# Shaping a nanobody against a winged helix-turn-helix regulator

A tryptophan, next to a phenylalanine on one of the target's helices, is the most distinctive residue of this largely helical site. The target is a winged helix-turn-helix transcriptional regulator from Rhodocyclales, possibly just one domain of it, and the binder is a nanobody. Every structure and outcome here is a model's prediction, not an experimental result.

Target sequence: MDKTFFALSHPTRRALLERLAGGDLTIGEAADGLGDSPSQITKHVRILESAGLVARRREGRTHRLRFNAGPIDEALGWLGRQRAFWDGRLDALADYLDGQDRRDG

Starting nanobody: QVQLVESGGGLVQPGGSLRLSCVASGFVSRFAVVNWFRQAPGKEREFVAGVIWSSGSTYYADSVKGRFTVSRDDAKNTVYLQMNSLKPEDTGVYYCKRYELLRNESLWGQGTQVTVSS

Computed backbone of the complex, before any changes:
Amino acid sequence: MDKTFFALSHPTRRALLERLAGGDLTIGEAADGLGDSPSQITKHVRILESAGLVARRREGRTHRLRFNAGPIDEALGWLGRQRAFWDGRLDALADYLDGQDRRDG
Amino acid sequence: QVQLVESGGGLVQPGGSLRLSCVASGFVSRFAVVNWFRQAPGKEREFVAGVIWSSGSTYYADSVKGRFTVSRDDAKNTVYLQMNSLKPEDTGVYYCKRYELLRNESLWGQGTQVTVSS
């Protein structure tokens, strides 16, 4: 759970997941146009893998990424049980994710 | 841009039923939470019920448990609120709010009026 929320706290990682939700991609395809350096993308992918949100599969000399939604579904289930979340404090969660983004940076 | 439109409100007698709809147009994802809120004149807006889109899990305020049911239709990007055994205290403007997790964005609909009165 903690790894999932940390993984979701950065806009680049959320963008990568949104793209991968549409199908498997190479790292280059998933990162195209995001503006991050190759080393930043590598770090983001490792964070996503550590959270179980991305799995990698080798195709010859190329690696393809696959989105695994399971940890997100678990995190949303946990959030739905929290009173602060259903009382409309979703904006507080949005602020938390933005704050973690700056710390990551 | 995503827009939310509520519909299905109206005038109903105590004990009656209504079904509200919240339709999203534009780009949406399955990693969303849709909540219903209501607001009576002169009162603060309060949470009513909600659904986590990806899992279908639902949750309810104590005041509506057993009387209201939230559901969703993936094909129509629509959330429903089935309201049964309506009481005068259920009167108010009902709003849907959609939070998109991967975009970290929230949207509100314009609301639909529900009036429960003899």

Numbering runs sequentially along each chain and follows no antibody scheme. Each design edits the reference, meaning the best binder so far, and is compared with it. Edits are always in the binder, and they carry forward only when a design becomes the reference.

## 1. If the reference acquires Y59->L and Y99->K, which way does binding move?

Sharply downward, the model predicts. Y59 in CDR2 rests against the target's G80 and W86, and Y99 in CDR3 against its L90. The edited binder cannot be placed reliably. Losing both rings and bringing a charge toward a leucine could each hurt, but the effects cannot be separated.

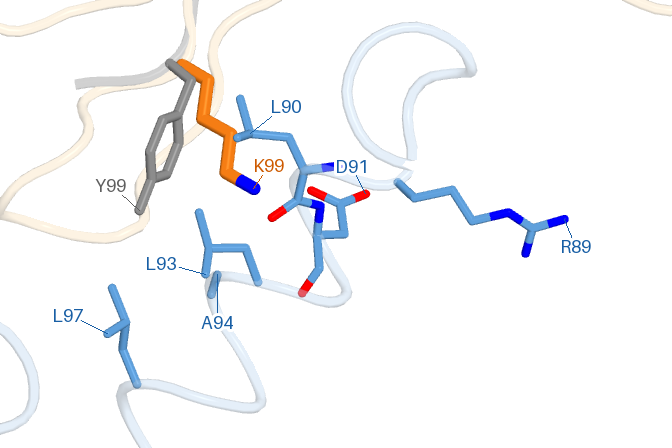
Y99->K laid onto the earlier pose near target L90, D91 and L93, with the old side chain gray, the new one orange and target residues blue. These views use one predicted model apiece and draw its polar contacts as dashes; the description keeps to bonds found in a majority of the models.

## 2. Does S54->I undermine what the reference does well?

Yes, predicted binding falls. S54 in CDR2 hydrogen-bonds to the target's D73. Isoleucine cannot do that and instead touches target F67 and A69, while the binder shifts and its F31 loses A69. New nonpolar contacts apparently do not make up for taking a polar partner from the aspartate.

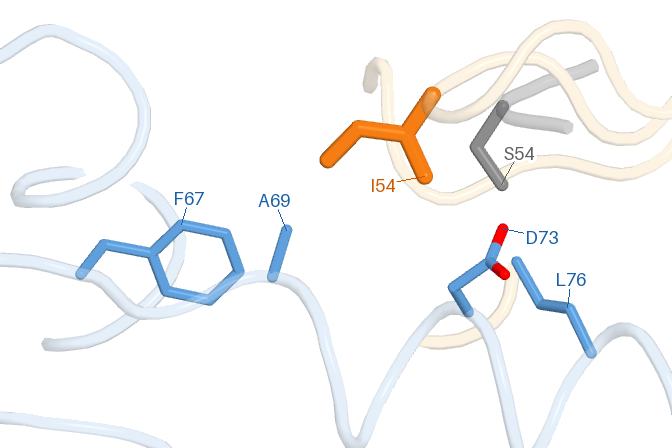
S54->I with target F67, A69, D73 and L76.

## 3. Would I regret ordering S54->F with Y59->N?

Probably, as predicted binding is far worse. These CDR2 edits remove the hydroxyl that bonds to target D73 and the ring that covers G80 and W86. No dependable pose emerges, and either loss could be responsible.

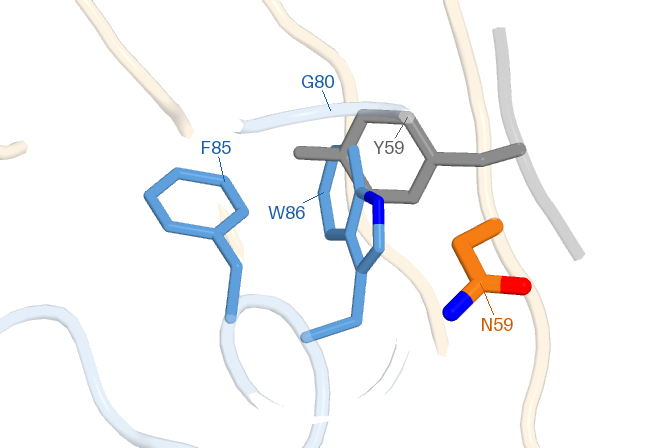
Y59->N with target G80, F85 and W86.

## 4. Is F31->M worth making?

Probably not, since binding is predicted to fall. F31 in CDR1 lies against a nonpolar patch formed by the target's F67, A69 and I72. With methionine, the model finds no convincing placement for the binder. Methionine is also hydrophobic, so the patch may need the shape of a flat, rigid ring.

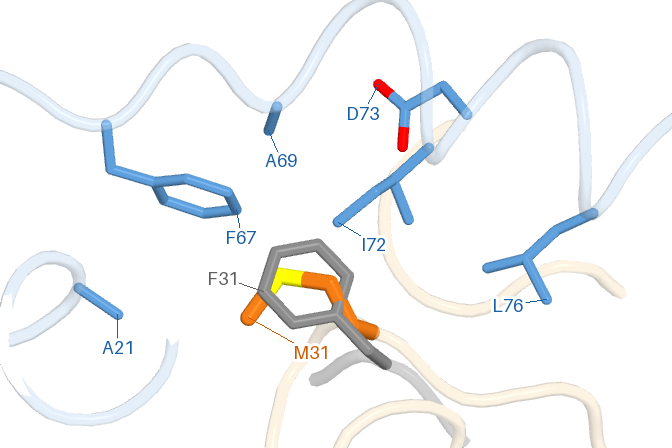
F31->M with target F67, A69 and I72.

## 5. Do N35->W and Y59->W help or harm?

They help, by prediction, and this design becomes the reference. N35 in CDR1 only grazes the target's F85 and W86, whereas W35 lies against G80 and W86 and hydrogen-bonds to the G80 backbone. In CDR2, position 59 moves from G80 and W86 to G80 and R81.

The binder resettles, bringing its V33 onto target L76 and G80, and its framework F37 onto W86. Glycine leaves the helix surface open, which plausibly suits broad rings, though the credit belongs to the pair.

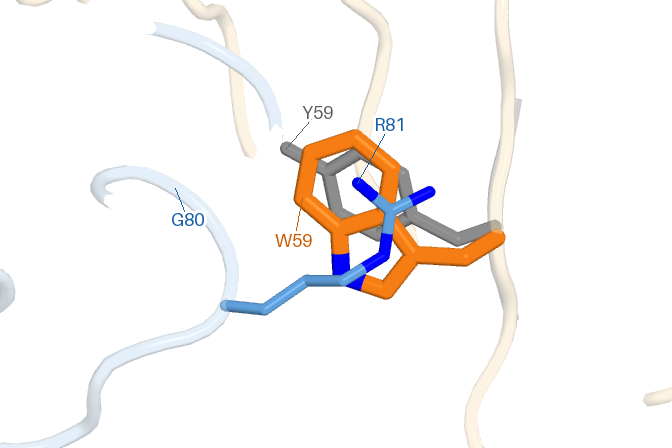
Y59->W with target G80 and R81, the old binder laid onto the new pose.

## 6. Where does binding go with S57->W and S106->E?

Far downward, most likely. In CDR2, S57 just brushes the target's R81, and tryptophan there reaches G80 and R81. In CDR3, S106 has no lasting partner, and glutamate meets target L90.

The binder moves, and its R30 gains a salt bridge to D73. However, V33 leaves L76 and G80, and W35 loses its backbone hydrogen bond. The added contacts seem to come at the expense of a better fit around G80.

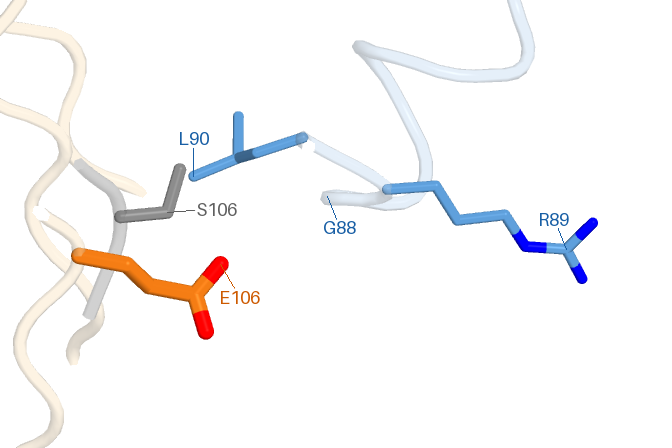
S106->E with target G88, R89 and L90.

## 7. Does L102->F undercut the reference?

No, it is predicted to improve binding, and it joins the reference. L102 in CDR3 touches the target's L17 and E18. Phenylalanine keeps those, extends to A21 and I72, and hydrogen-bonds through its backbone to R14, although binder F27 loses E18. The larger ring probably fills the space between the target's helices more fully.

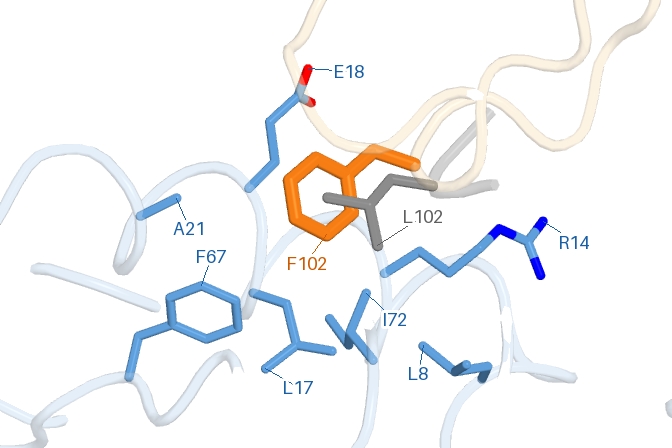
L102->F with target R14, L17, E18, A21 and I72.

## 8. Is F31->L an order I would regret?

Very likely, given a large predicted loss. F31 in CDR1 now spans the target's F67, A69, I72 and L76, and leucine retains only F67 and I72. As the binder shifts, its F102 loses I72 and its R103 loses a salt bridge to E18. Together with the methionine result, this suggests that the ring holds neighbouring CDR3 contacts in place.

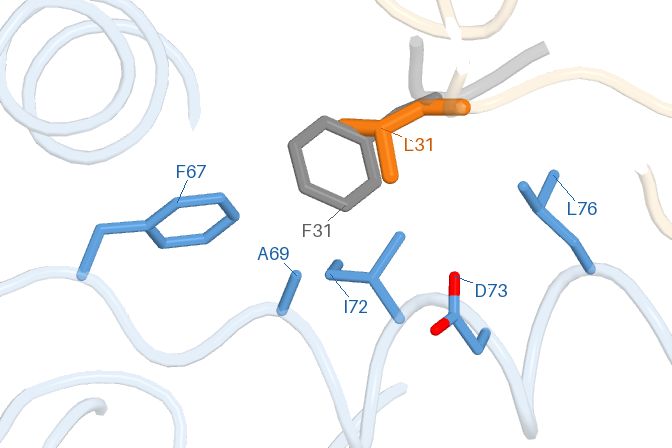
F31->L with target F67, A69, I72 and L76.

## 9. Are S54->D and Y99->F worth it?

Not for binding, which is predicted to stay about level, so the reference stands. In CDR3, F99 touches the target's L76 and F85 just as tyrosine does, suggesting that the hydroxyl is dispensable. In CDR2, D54 replaces the hydrogen bond to target D73 with a close approach of like charges, and binder F102 loses A21 and I72. The contacts do not explain why this costs so little.

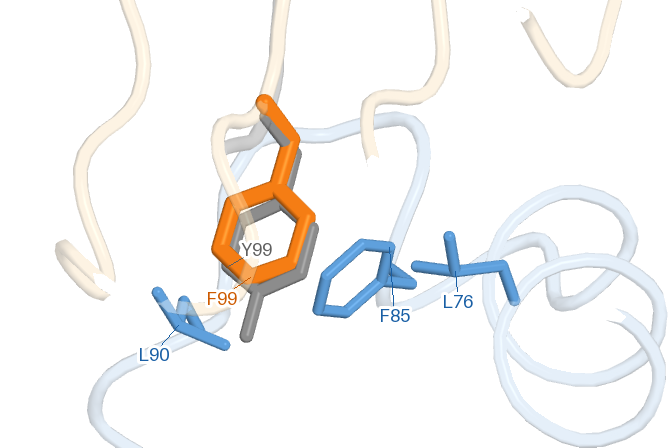
Y99->F with target L76, F85 and L90.

## 10. Plainly, do W35->L and F102->H help or harm?

They harm predicted binding severely, and the binder's position becomes uncertain. Leucine in CDR1 lacks the ring NH that W35 can offer the target's G80 backbone, and has less surface for F85 and W86. Histidine in CDR3 puts a more polar ring where F102 meets L17, A21 and I72. Either could account for the loss.

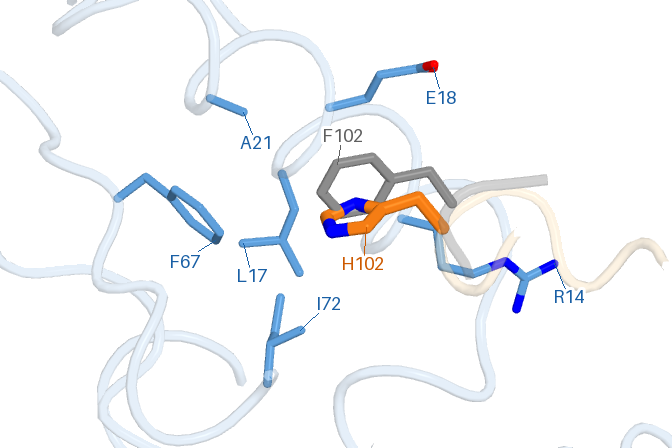
F102->H laid onto the earlier pose, with target R14, L17, A21 and I72.

## 11. Suppose the reference takes S54->R and L101->I: which way does binding move?

Upward, the model predicts, and both edits carry forward. In CDR2, R54 lies against the target's D73 and replaces serine's hydrogen bond with a salt bridge. In CDR3, I101 keeps leucine's contacts with L8 and L76 but gives up I72. Binder F31 picks up A21, while F102 trades A21 for L8. Charge pairing is an appealing explanation, but neither edit is tested alone.

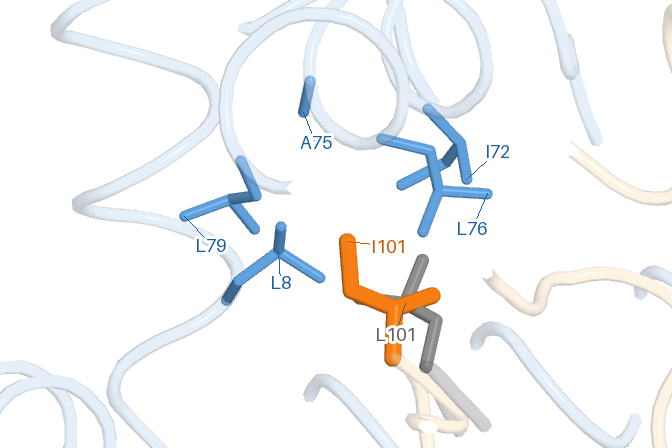
L101->I with target L8, I72 and L76.

## 12. Does V33->T weaken what the reference does well?

Yes, predicted binding drops. V33 in CDR1 sits against the target's L76 and G80, while threonine only skims L76. Binder W35 loses its hold on G80 and F102 its hydrogen bond to R14, despite new CDR3 contacts with L93 and L97. Threonine is close to valine in shape, so its polarity is the likely problem.

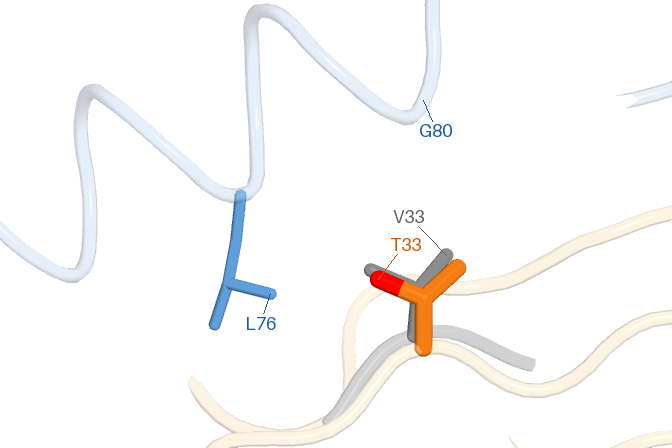
V33->T with target L76 and G80.

## 13. Would I regret ordering A32->F with V33->I?

Not really, as predicted binding hardly changes, though the reference stays. In CDR1, position 32 only grazes the target's L76 with either side chain. I33 keeps L76 and exchanges G80 for L79. Binder F31 gains L76, while R54 lies less closely against D73. A slightly larger nonpolar residue seems acceptable at 33.

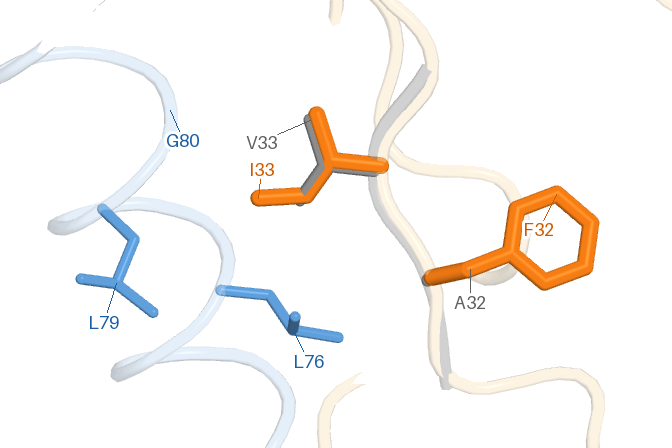
A32->F and V33->I with target L76, L79 and G80.

## 14. Is I101->F worth a try?

Probably not, because binding is predicted to fall steeply. In CDR3, phenylalanine keeps isoleucine's contacts with the target's L8 and L76 and adds I72. Elsewhere, binder W35 gains L90, but V33 loses G80 and Y99 loses F85. The ring may be too bulky for a spot that accepts leucine and isoleucine, disturbing the fit nearby.

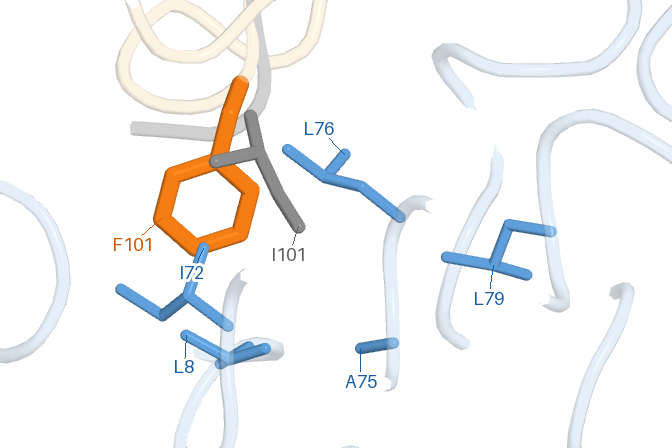
I101->F with target L8, I72 and L76.

## 15. Do V33->I and V34->T help or harm?

Neither, by prediction, so the reference is kept. In CDR1, I33 retains the target's L76 and G80 and adds L79, with no evident benefit. Position 34 has no persistent target contact before or after, which may be why threonine is tolerated there.

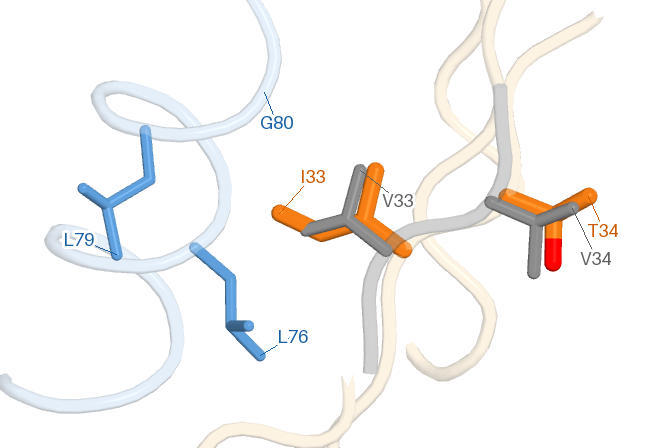
V33->I and V34->T with target L76, L79 and G80.

## 16. Which direction does binding take with S29->N and I101->R?

Steeply downward, most likely, and the model offers no trustworthy pose. S29 in CDR1 is only marginally in contact with the target's E18, while I101 in CDR3 nestles against L8 and L76. A long, charged arginine among those leucines is the likelier cause, though the pairing leaves that unproven.

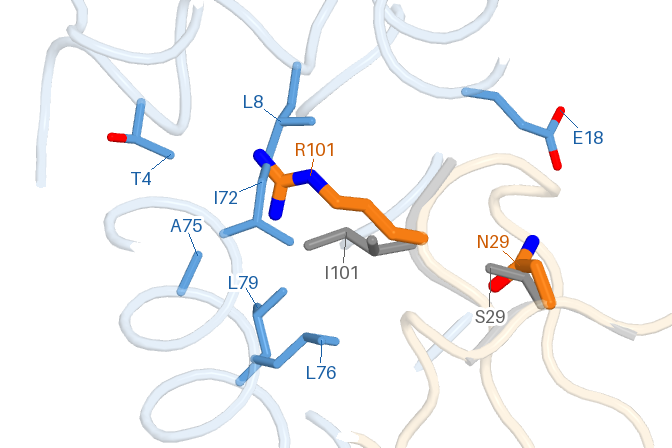
S29->N and I101->R laid onto the earlier pose, with target L8, E18 and L76.

## 17. Do Y99->L and N104->Y undermine the reference?

Yes, predicted binding is weaker. In CDR3, position 99 leaves the target's F85 for L79. N104 touches R14, and tyrosine adds L93, A94 and L97, but binder F102 loses its backbone hydrogen bond to R14. The wider reach apparently fails to repay the lost aromatic contact, the lost bond, or both.

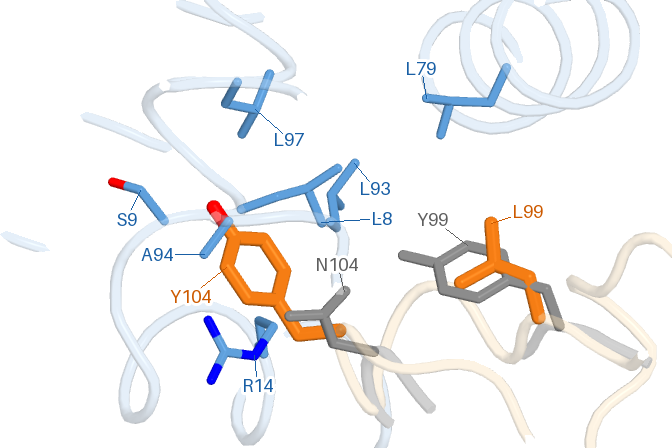
Y99->L and N104->Y with target R14, L79, L93, A94 and L97.

## 18. Are I52->L and W59->I edits I would regret ordering?

Probably, since predicted binding gets worse. In CDR2, position 52 keeps the target's G77 but loses L76, and position 59 keeps R81 but loses G80. Hydrogen bonds from binder W35 to G80 and from S57 to R81 also disappear. Both replacements are nonpolar, so poorer coverage of the helix is a reasonable inference.

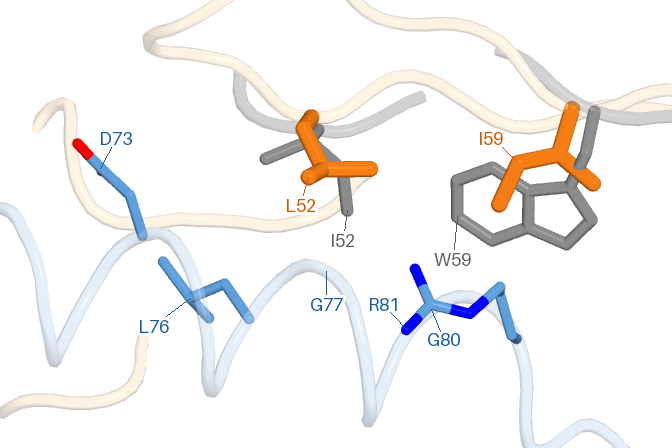
I52->L and W59->I with target L76, G77, G80 and R81.

## 19. Are S57->A and Y99->T worth making?

Probably not, as a large loss of binding is predicted. Alanine in CDR2 removes the hydroxyl that bonds to the target's R81, and threonine in CDR3 removes the ring that meets F85. The model cannot settle on a pose, and the blame cannot be divided.

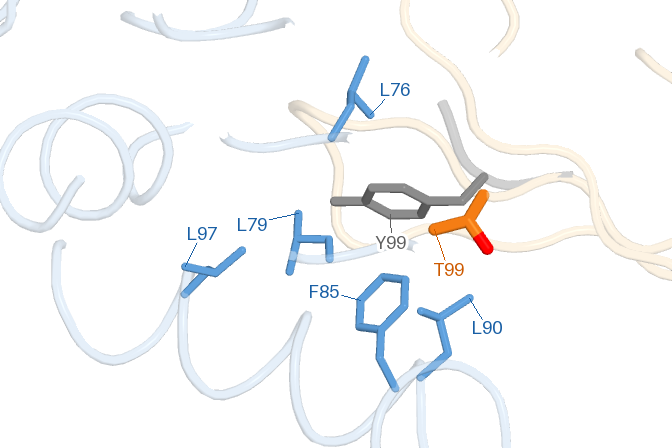
Y99->T laid onto the earlier pose, with target L76, F85 and L90.

## What does this target want from a binder?

The best binder is design 11, which combines N35->W, S54->R, Y59->W, L101->I and L102->F. Its interface is modelled with confidence, and its predicted binding is far better than that of the starting nanobody.

Final nanobody: QVQLVESGGGLVQPGGSLRLSCVASGFVSRFAVVWWFRQAPGKEREFVAGVIWRSGSTWYADSVKGRFTVSRDDAKNTVYLQMNSLKPEDTGVYYCKRYEIFRNESLWGQGTQVTVSS

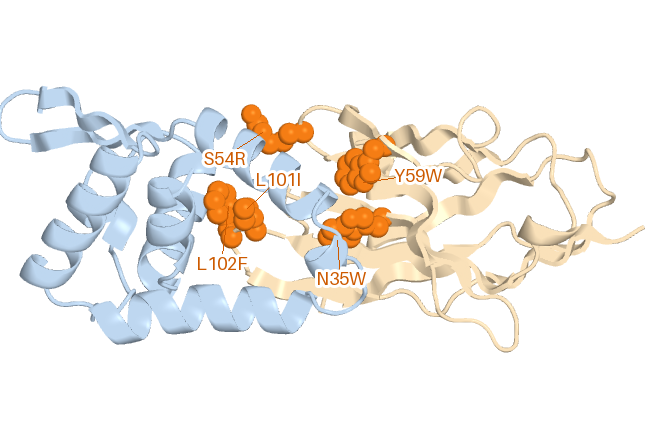
The final complex, with the target pale blue, the binder pale orange and the side chains that differ from the start as orange spheres.

The predictions favor aromatic coverage of two areas. Binder F31 and F102 share the patch around the target's L17, A21, F67 and I72. Binder W35 and W59 cover target G80, with W35 bonding to its backbone, while framework F37 and F47 meet W86. Binder position 99 does best with tyrosine or phenylalanine against F85.

Around target L76, the predictions favor branched aliphatic side chains: valine or isoleucine at binder position 33, isoleucine at 52, and isoleucine or leucine at 101. At the polar edges, the best design pairs binder R54 with D73, S57 with R81 and R103 with E18, although position 54 also tolerates aspartate in one paired design.

The predictions argue against losing the ring at 31, placing a polar residue at 33 or a nonpolar one at 54, and adding bulk or, less certainly, charge at 101. They do not reward extra contacts toward target L90 through L97 that come at the cost of the hydrogen bonds to G80 or R14.